User: A tryptophan on a target helix, with both of the binder's helices lying against it, marks this site. The target is a methylated-DNA--[protein]-cysteine S-methyltransferase from Pseudomonadota, and the binder is an 80-residue minibinder.

Target: MSGAKKAGDDPVARWLDAYFHGRWLPLPPLAAARSPFQQRLRAFLWRIPPGATCTYGQLATRMNSAPRAVGQALRANPLPVLVPCHRVVAADGLGGFAAPGHWKRALLAWERRFR

Starting binder: SEVEERFLEKFAKVMSRYARKIFKITRRFAEREEEDDDDDDDDEEEREARREIDRLLRLLDKEIKRLEKAFEKEEKAARQ

Predicted structure:
């Protein structure tokens, strides 16, 4: 058994490699969410397919919460890409509550090229 | 196009590198919390991890912005 293997043995690295070649593998095991609210957030986010979006208001309604609380939880996401916070957008498409970063917009555009 | 393919390759490498760095921070924090149950150090470690993740996300955003600008410039030149 080799003790020097890196990326090939790491299921997260393998998942990310596939993602950036347009292949949507099942998620690898991830660290547990810090709270029931975060766990529910992840569950809803994972139902949004690559390239599709949901608004902050829609997600907040589904979670019986408010858009600002959802937005704060999304900004605190400790697992970008794996937990797809970039698929949640403002209703007007202009960034709304807080303008999305360039990396979030680029991820969504990336996904739309491969779906 | 060749310009677009180069941009996509660079974007994928940068984004994957940052996603892996952030994942490692999150994993380390989760592992340490399991060993140390109920002390105030867990809250401070969580805040430190969040600050580092935020720093990495700001750096990522700057790199992606730079790549987008370079791509736009190369595409414009290729059309002329």

Reply: That is the target's Trp103. The structures here are models, so every effect on binding is a prediction too. Each round changes the binder and is compared with the parent sequence, the best design so far.

User: Would Phe11 to Tyr, Arg27 to Lys, Phe29 to Leu and Asp61 to Phe make binding worse or better?

Reply: Far worse, in the prediction, with no reliable placement of the binder. In the parent, Phe11 lies against target Ala106, Leu107 and Trp110, Arg27 pairs with target Asp10, Phe29 touches target Arg34, and Asp61 hydrogen-bonds to the backbone of target His102 and Trp103. Any of these changes could be responsible.

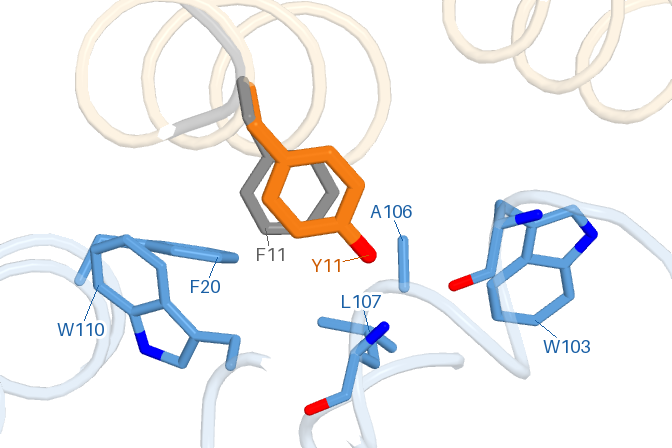
Phe11 to Tyr overlaid on the parent's pose, with the old side chain gray, the new one orange, and target residues including Ala106, Leu107 and Trp110 blue. These views use one predicted model apiece and draw its polar contacts as dashes; some don't hold up in repeat predictions, and the text doesn't count them.

User: With Thr26 to Val and Ala30 to Val, is the complex more or less stable?

Reply: Much less stable, as modelled. Val26 lacks the hydroxyl that bonds to the backbone of target Pro78, and keeps only target Leu79. Val30 presses on target Ala31, which alanine only grazes. The binder shifts, possibly because of either change.

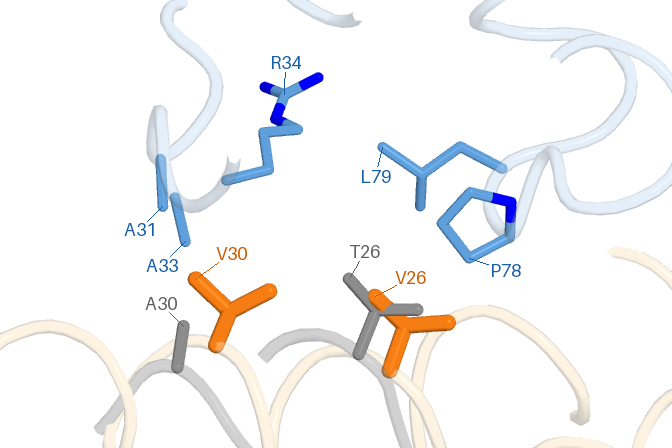
Thr26 to Val and Ala30 to Val near target Ala31, Pro78 and Leu79.

User: Assume Ala19 to Val and Leu57 to His. Is binding predicted to drop?

Reply: No, it's predicted to stay about level, so the parent stays. Val19 adds target Pro80, Val81 and Leu82, while His57 trades target Trp103 for a backbone hydrogen bond to target Pro78. Losses elsewhere may cancel the gains.

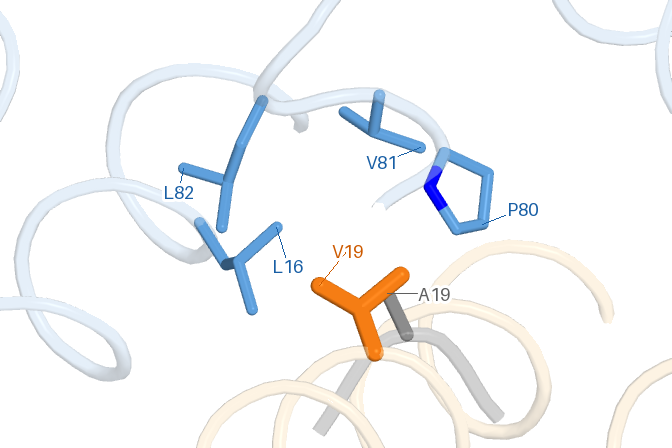
Ala19 to Val among target Leu16, Pro80, Val81 and Leu82.

User: Does Ala12 to Asn improve affinity?

Reply: No, predicted affinity drops sharply, and no dependable complex emerges. The binder's Ala12 sits against target Phe20 and Trp110, where a larger, polar amide probably fits badly.

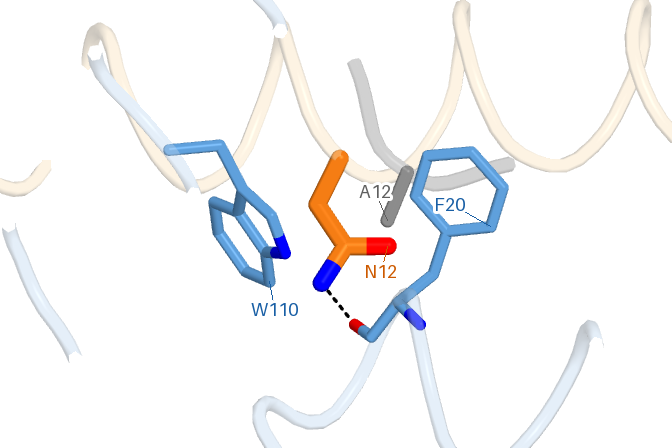
Ala12 to Asn beside target Phe20 and Trp110.

User: How do Leu8 to Met and Asp61 to Leu look for binding?

Reply: Very poor; predicted binding deteriorates and the pose is uncertain. Leu8 normally rests on target Trp110 and Arg113. Leucine at 61 cannot make aspartate's hydrogen bonds, a plausible cause, though not an isolated one.

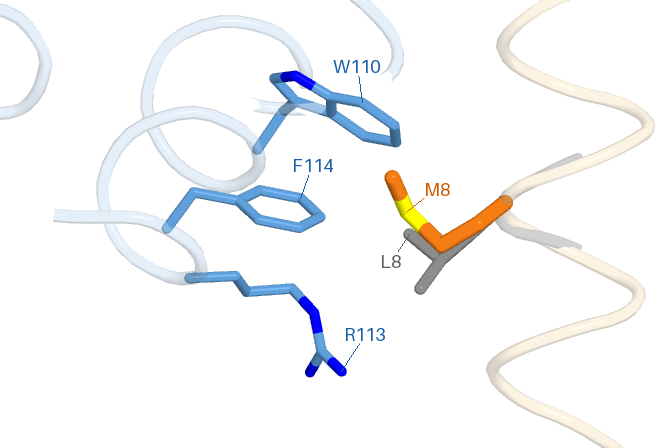
Leu8 to Met overlaid on the parent's pose, near target Trp110 and Arg113.

User: Would Leu8 to Phe, Phe23 to Met, Glu33 to Leu and Leu60 to Phe leave binding worse or better?

Reply: Worse, by the prediction, and the binder moves. Phe8 loses target Trp110, Met23 gives up target Val12 for Pro80 and Leu82, and Leu33 cannot form glutamate's salt bridge with target Arg34. Phe60 does add target Ala106. Their separate effects are unknown.

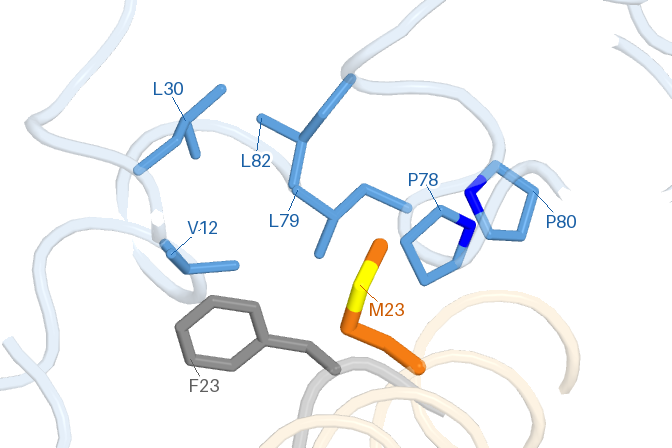
Phe23 to Met near target Val12, Leu79, Pro80 and Leu82.

User: If Leu8 to Lys, Phe11 to Trp, Glu33 to Phe and Leu60 to Val go in, is the complex more or less stable?

Reply: Far less stable in the model, which finds no convincing arrangement. Lysine would bring a positive charge near target Arg113, tryptophan may crowd the space by target Leu107, and valine may fall short of target Trp103. Glu33's salt bridge goes too.

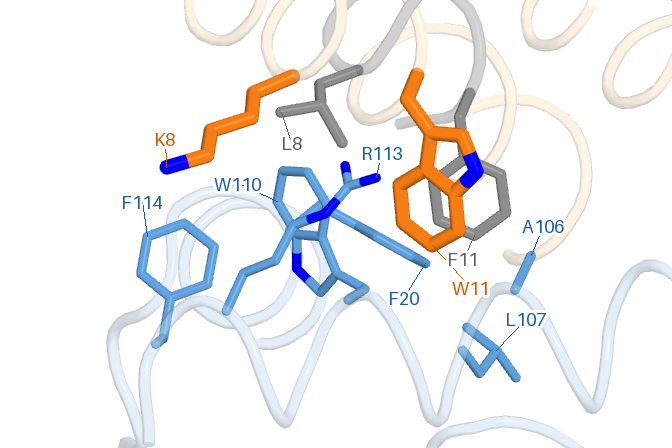
Phe11 to Trp and Leu8 to Lys by target Leu107, Trp110 and Arg113.

User: Assume Leu60 to Phe and Asp61 to Asn. Does predicted binding drop?

Reply: Yes, it's predicted to drop steeply, with no trustworthy pose. Both parent residues touch target Trp103. Asparagine keeps aspartate's shape but loses its charge, which probably suits the backbone NH groups starting that target helix. The bulkier Phe60 could also contribute.

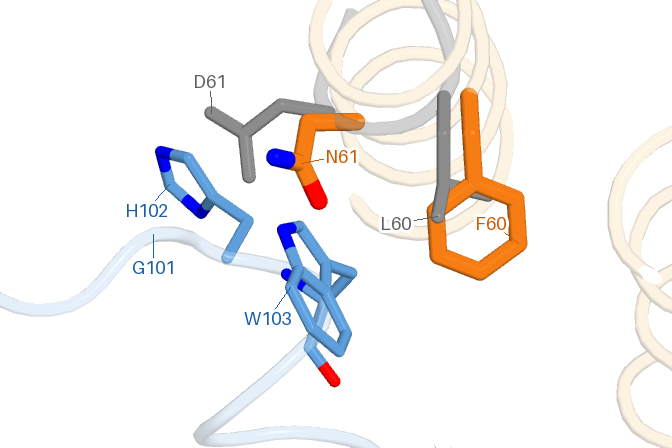
Asp61 to Asn and Leu60 to Phe overlaid on the parent's pose, near target Gly101, His102 and Trp103.

User: Can Met15 to Arg improve affinity?

Reply: No, computed affinity falls heavily, and the binder finds no clear position. Met15 nestles among target Phe20, Val81, Trp103 and Leu107. Burying a charge in that oily pocket is probably too costly.

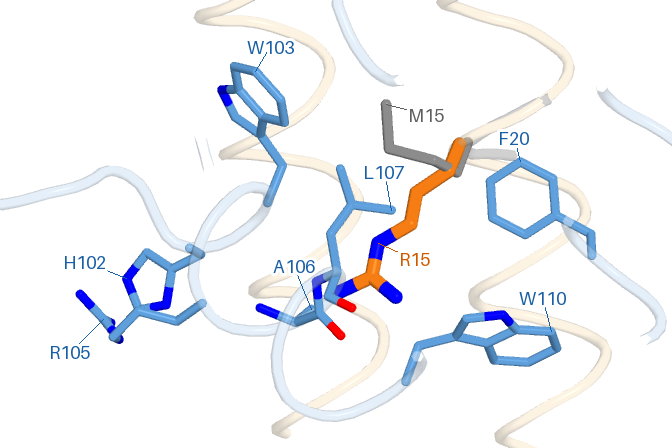
Met15 to Arg overlaid on the parent's pose, near target Phe20, Trp103 and Leu107.

User: How does Thr26 to Trp look?

Reply: Promising: predicted binding improves, and this becomes the parent sequence. Tryptophan gives up the hydrogen bond to target Pro78 but keeps touching it and Leu79, and reaches target Arg34. The broad ring apparently covers enough of these loops to repay the lost bond, which the small valine tried earlier could not do.

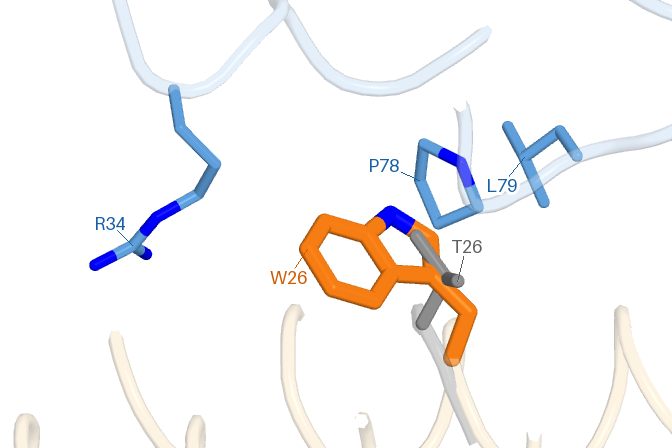
Thr26 to Trp against target Arg34, Pro78 and Leu79.

User: Would Ser16 to Phe and Lys65 to Gln make binding worse or better?

Reply: Better, as predicted, and both carry forward. Serine touches only target Phe20, whereas Phe16 also spreads over target Leu16 and Asp17. Gln65 touches target His102 just as lysine does. The added nonpolar coverage is the likelier cause, but the pair isn't separated.

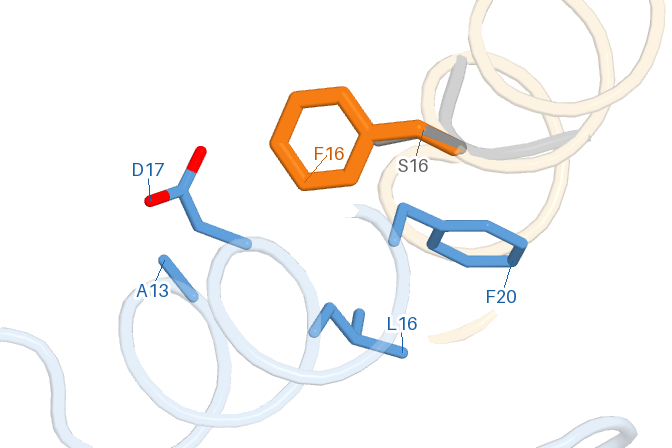
Ser16 to Phe beside target Leu16, Asp17 and Phe20.

User: If Ala12 to Asn goes into this parent, is the complex more or less stable?

Reply: Much less stable, the model says. Asn12 keeps both aromatic neighbors and even hydrogen-bonds to the backbone of target Phe20, but the binder's Leu8 loses target Ala109 and Trp110. The extra bulk seems to disturb nearby packing.

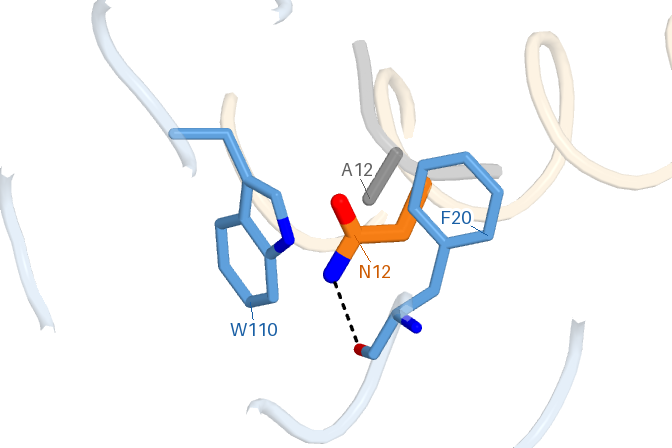
Ala12 to Asn with target Phe20 and Trp110.

User: Assume Leu60 to Met. Is binding expected to drop?

Reply: Yes, it's predicted to drop. Both side chains touch target Trp103, so the local contacts don't explain it. Leucine's branched shape may simply fit the ring better.

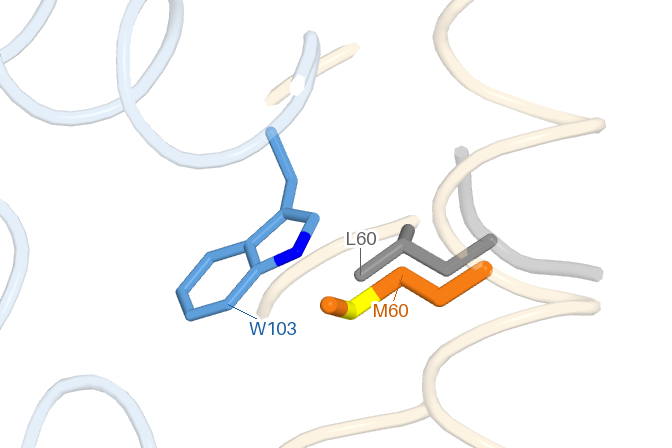
Leu60 to Met against target Trp103.

User: Do Glu33 to Asp and Glu46 to Asp improve affinity?

Reply: No, predicted affinity drops. Both glutamates pair with target Arg34. Asp33 no longer holds it, and Asp46 keeps the salt bridge without the packing. The binder's Trp26 and Phe29 lose that arginine too, so shorter acids may loosen the whole cluster.

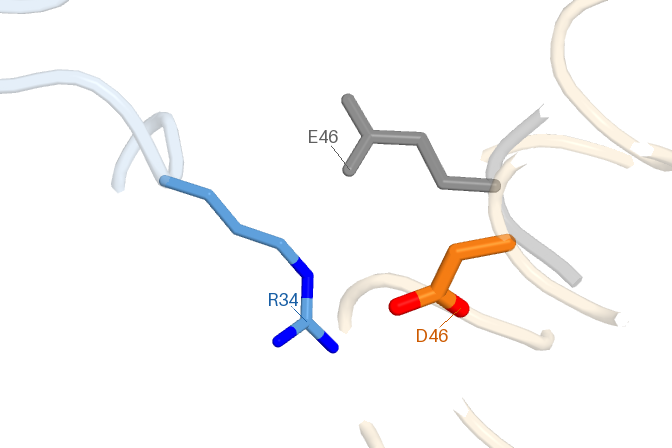
Glu46 to Asp beside target Arg34.

User: How do Phe16 to Leu, Phe23 to Tyr, Arg27 to Pro and Arg50 to Ile look?

Reply: Very poor; modelled binding deteriorates badly. Tyr23 gains a hydrogen bond to the backbone of target Pro80, but the binder's Leu16 loses target Asp17, Pro27 loses the salt bridge to target Asp10, and Ile50 loses the bond to target Ala76's backbone. Proline may also bend the first helix.

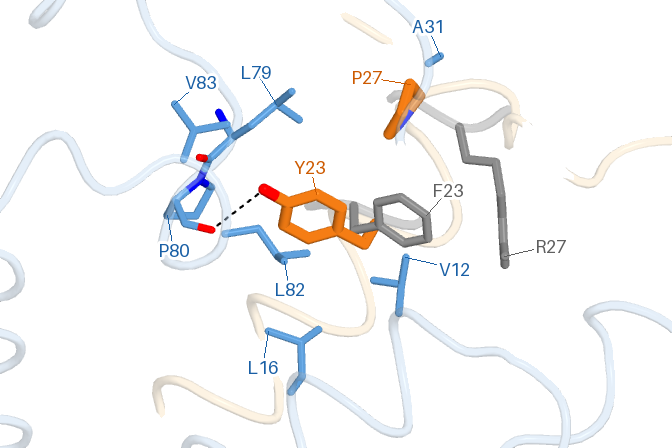
Phe23 to Tyr and Arg27 to Pro near target Val12, Leu79, Pro80 and Leu82.

User: Would Glu33 to Ala, Asp39 to Glu, Asp42 to Ile and Ile64 to Val make binding worse or better?

Reply: Better, in the prediction, and all four join the parent sequence. Ala33 drops its salt bridge to target Arg34, Glu39 stays clear of the target, Ile42 brushes that arginine, and Val64 keeps target His102 and Trp103. These contacts don't explain the gain, but Glu33 is evidently dispensable here.

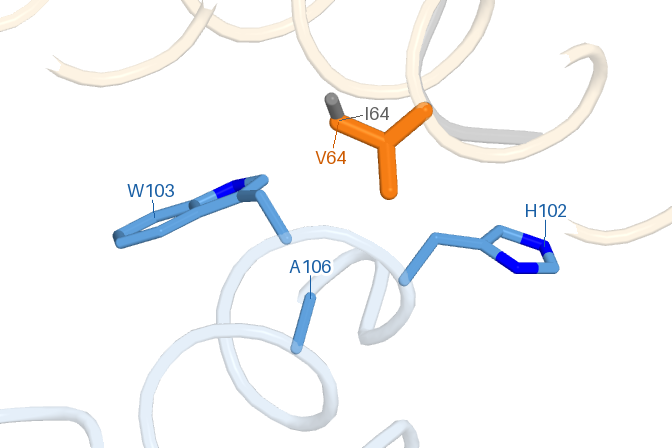
Ile64 to Val near target His102 and Trp103.

User: With Ile42 to Glu and Val64 to Leu, is the complex more or less stable?

Reply: Far less stable, as computed, although Glu42 gains a salt bridge to target Arg34. Leu64 loses target His102, and the binder's Phe11 loses target Trp103 and Leu107. Position 64 may need the beta-branched shape of valine or isoleucine, though neither change is tested alone.

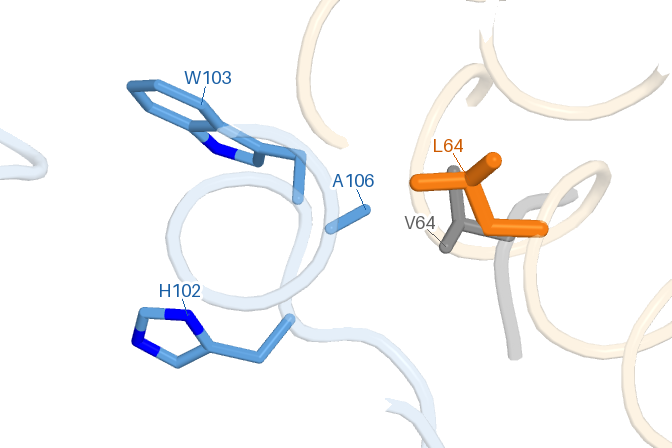
Val64 to Leu near target His102 and Trp103.

User: Assume Arg27 to Lys, Ile42 to Ser, Glu46 to Asp and Leu57 to Gln. Does predicted binding drop?

Reply: Yes, it's predicted to drop a long way. Lys27 misses target Asp10, Ser42 leaves target Arg34, and Asp46 retains only its salt bridge there. Gln57 abandons target Trp103 and just skims the loop around target Pro78. The losses may add up.

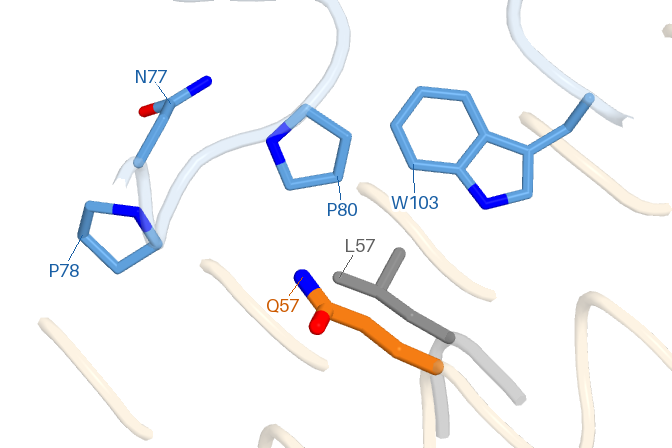
Leu57 to Gln near target Asn77, Pro78, Pro80 and Trp103.

User: Does Glu68 to Gln improve affinity?

Reply: No, predicted affinity is about steady, and Glu68 stays. Glutamine keeps the hydrogen bond to target His102 but loses the packing there and the salt bridge to target Arg105, suggesting that this charge pair adds little.

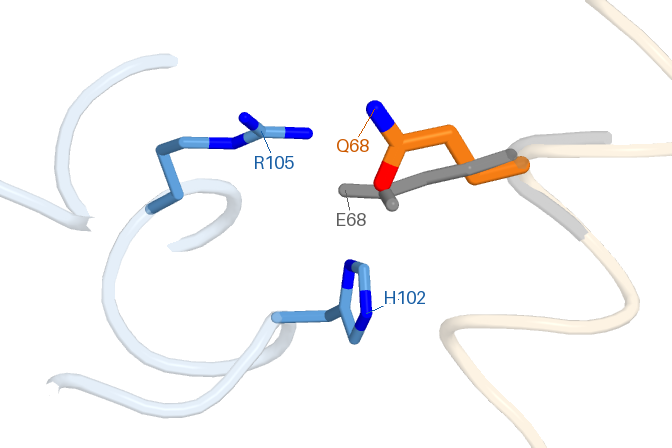
Glu68 to Gln beside target His102 and Arg105.

User: Which design is best overall?

Reply: The one carrying Ser16 to Phe, Thr26 to Trp, Glu33 to Ala, Asp39 to Glu, Asp42 to Ile, Ile64 to Val and Lys65 to Gln. Its predicted binding is far better than the starting binder's, and its interface is modelled with confidence.

Final binder: SEVEERFLEKFAKVMFRYARKIFKIWRRFAERAEEDDDEDDIDEEEREARREIDRLLRLLDKEVQRLEKAFEKEEKAARQ

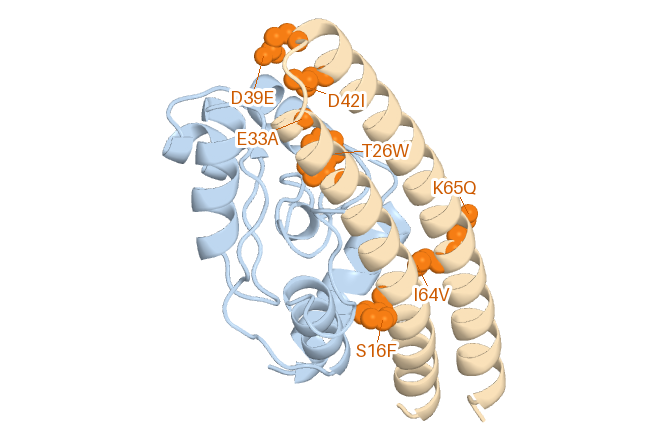
The final complex, with the target pale blue, the binder pale orange and side chains that differ from the start as orange spheres.

User: What does this target want from a binder?

Reply: The predictions favor a nonpolar first helix, with Leu8, Phe11, a small Ala12 and Met15 covering target Phe20, Trp103, Leu107 and Trp110. Further along, they favor aromatic rings: Trp26 over target Arg34, Pro78 and Leu79, and probably Phe16 over target Leu16 and Phe20.

On the second helix, they favor Leu60 and, less certainly, a beta-branched residue at 64 against target Trp103, with Asp61 bonding to the neighboring backbone. Arg27 and Glu46 look worth keeping for target Asp10 and Arg34, though the evidence for these and Asp61 comes only from combined changes.

The models argue against a charge at 15, a larger polar side chain at 12 and, probably, proline within a helix. An added hydrogen bond or salt bridge doesn't rescue predicted binding when the nonpolar packing suffers.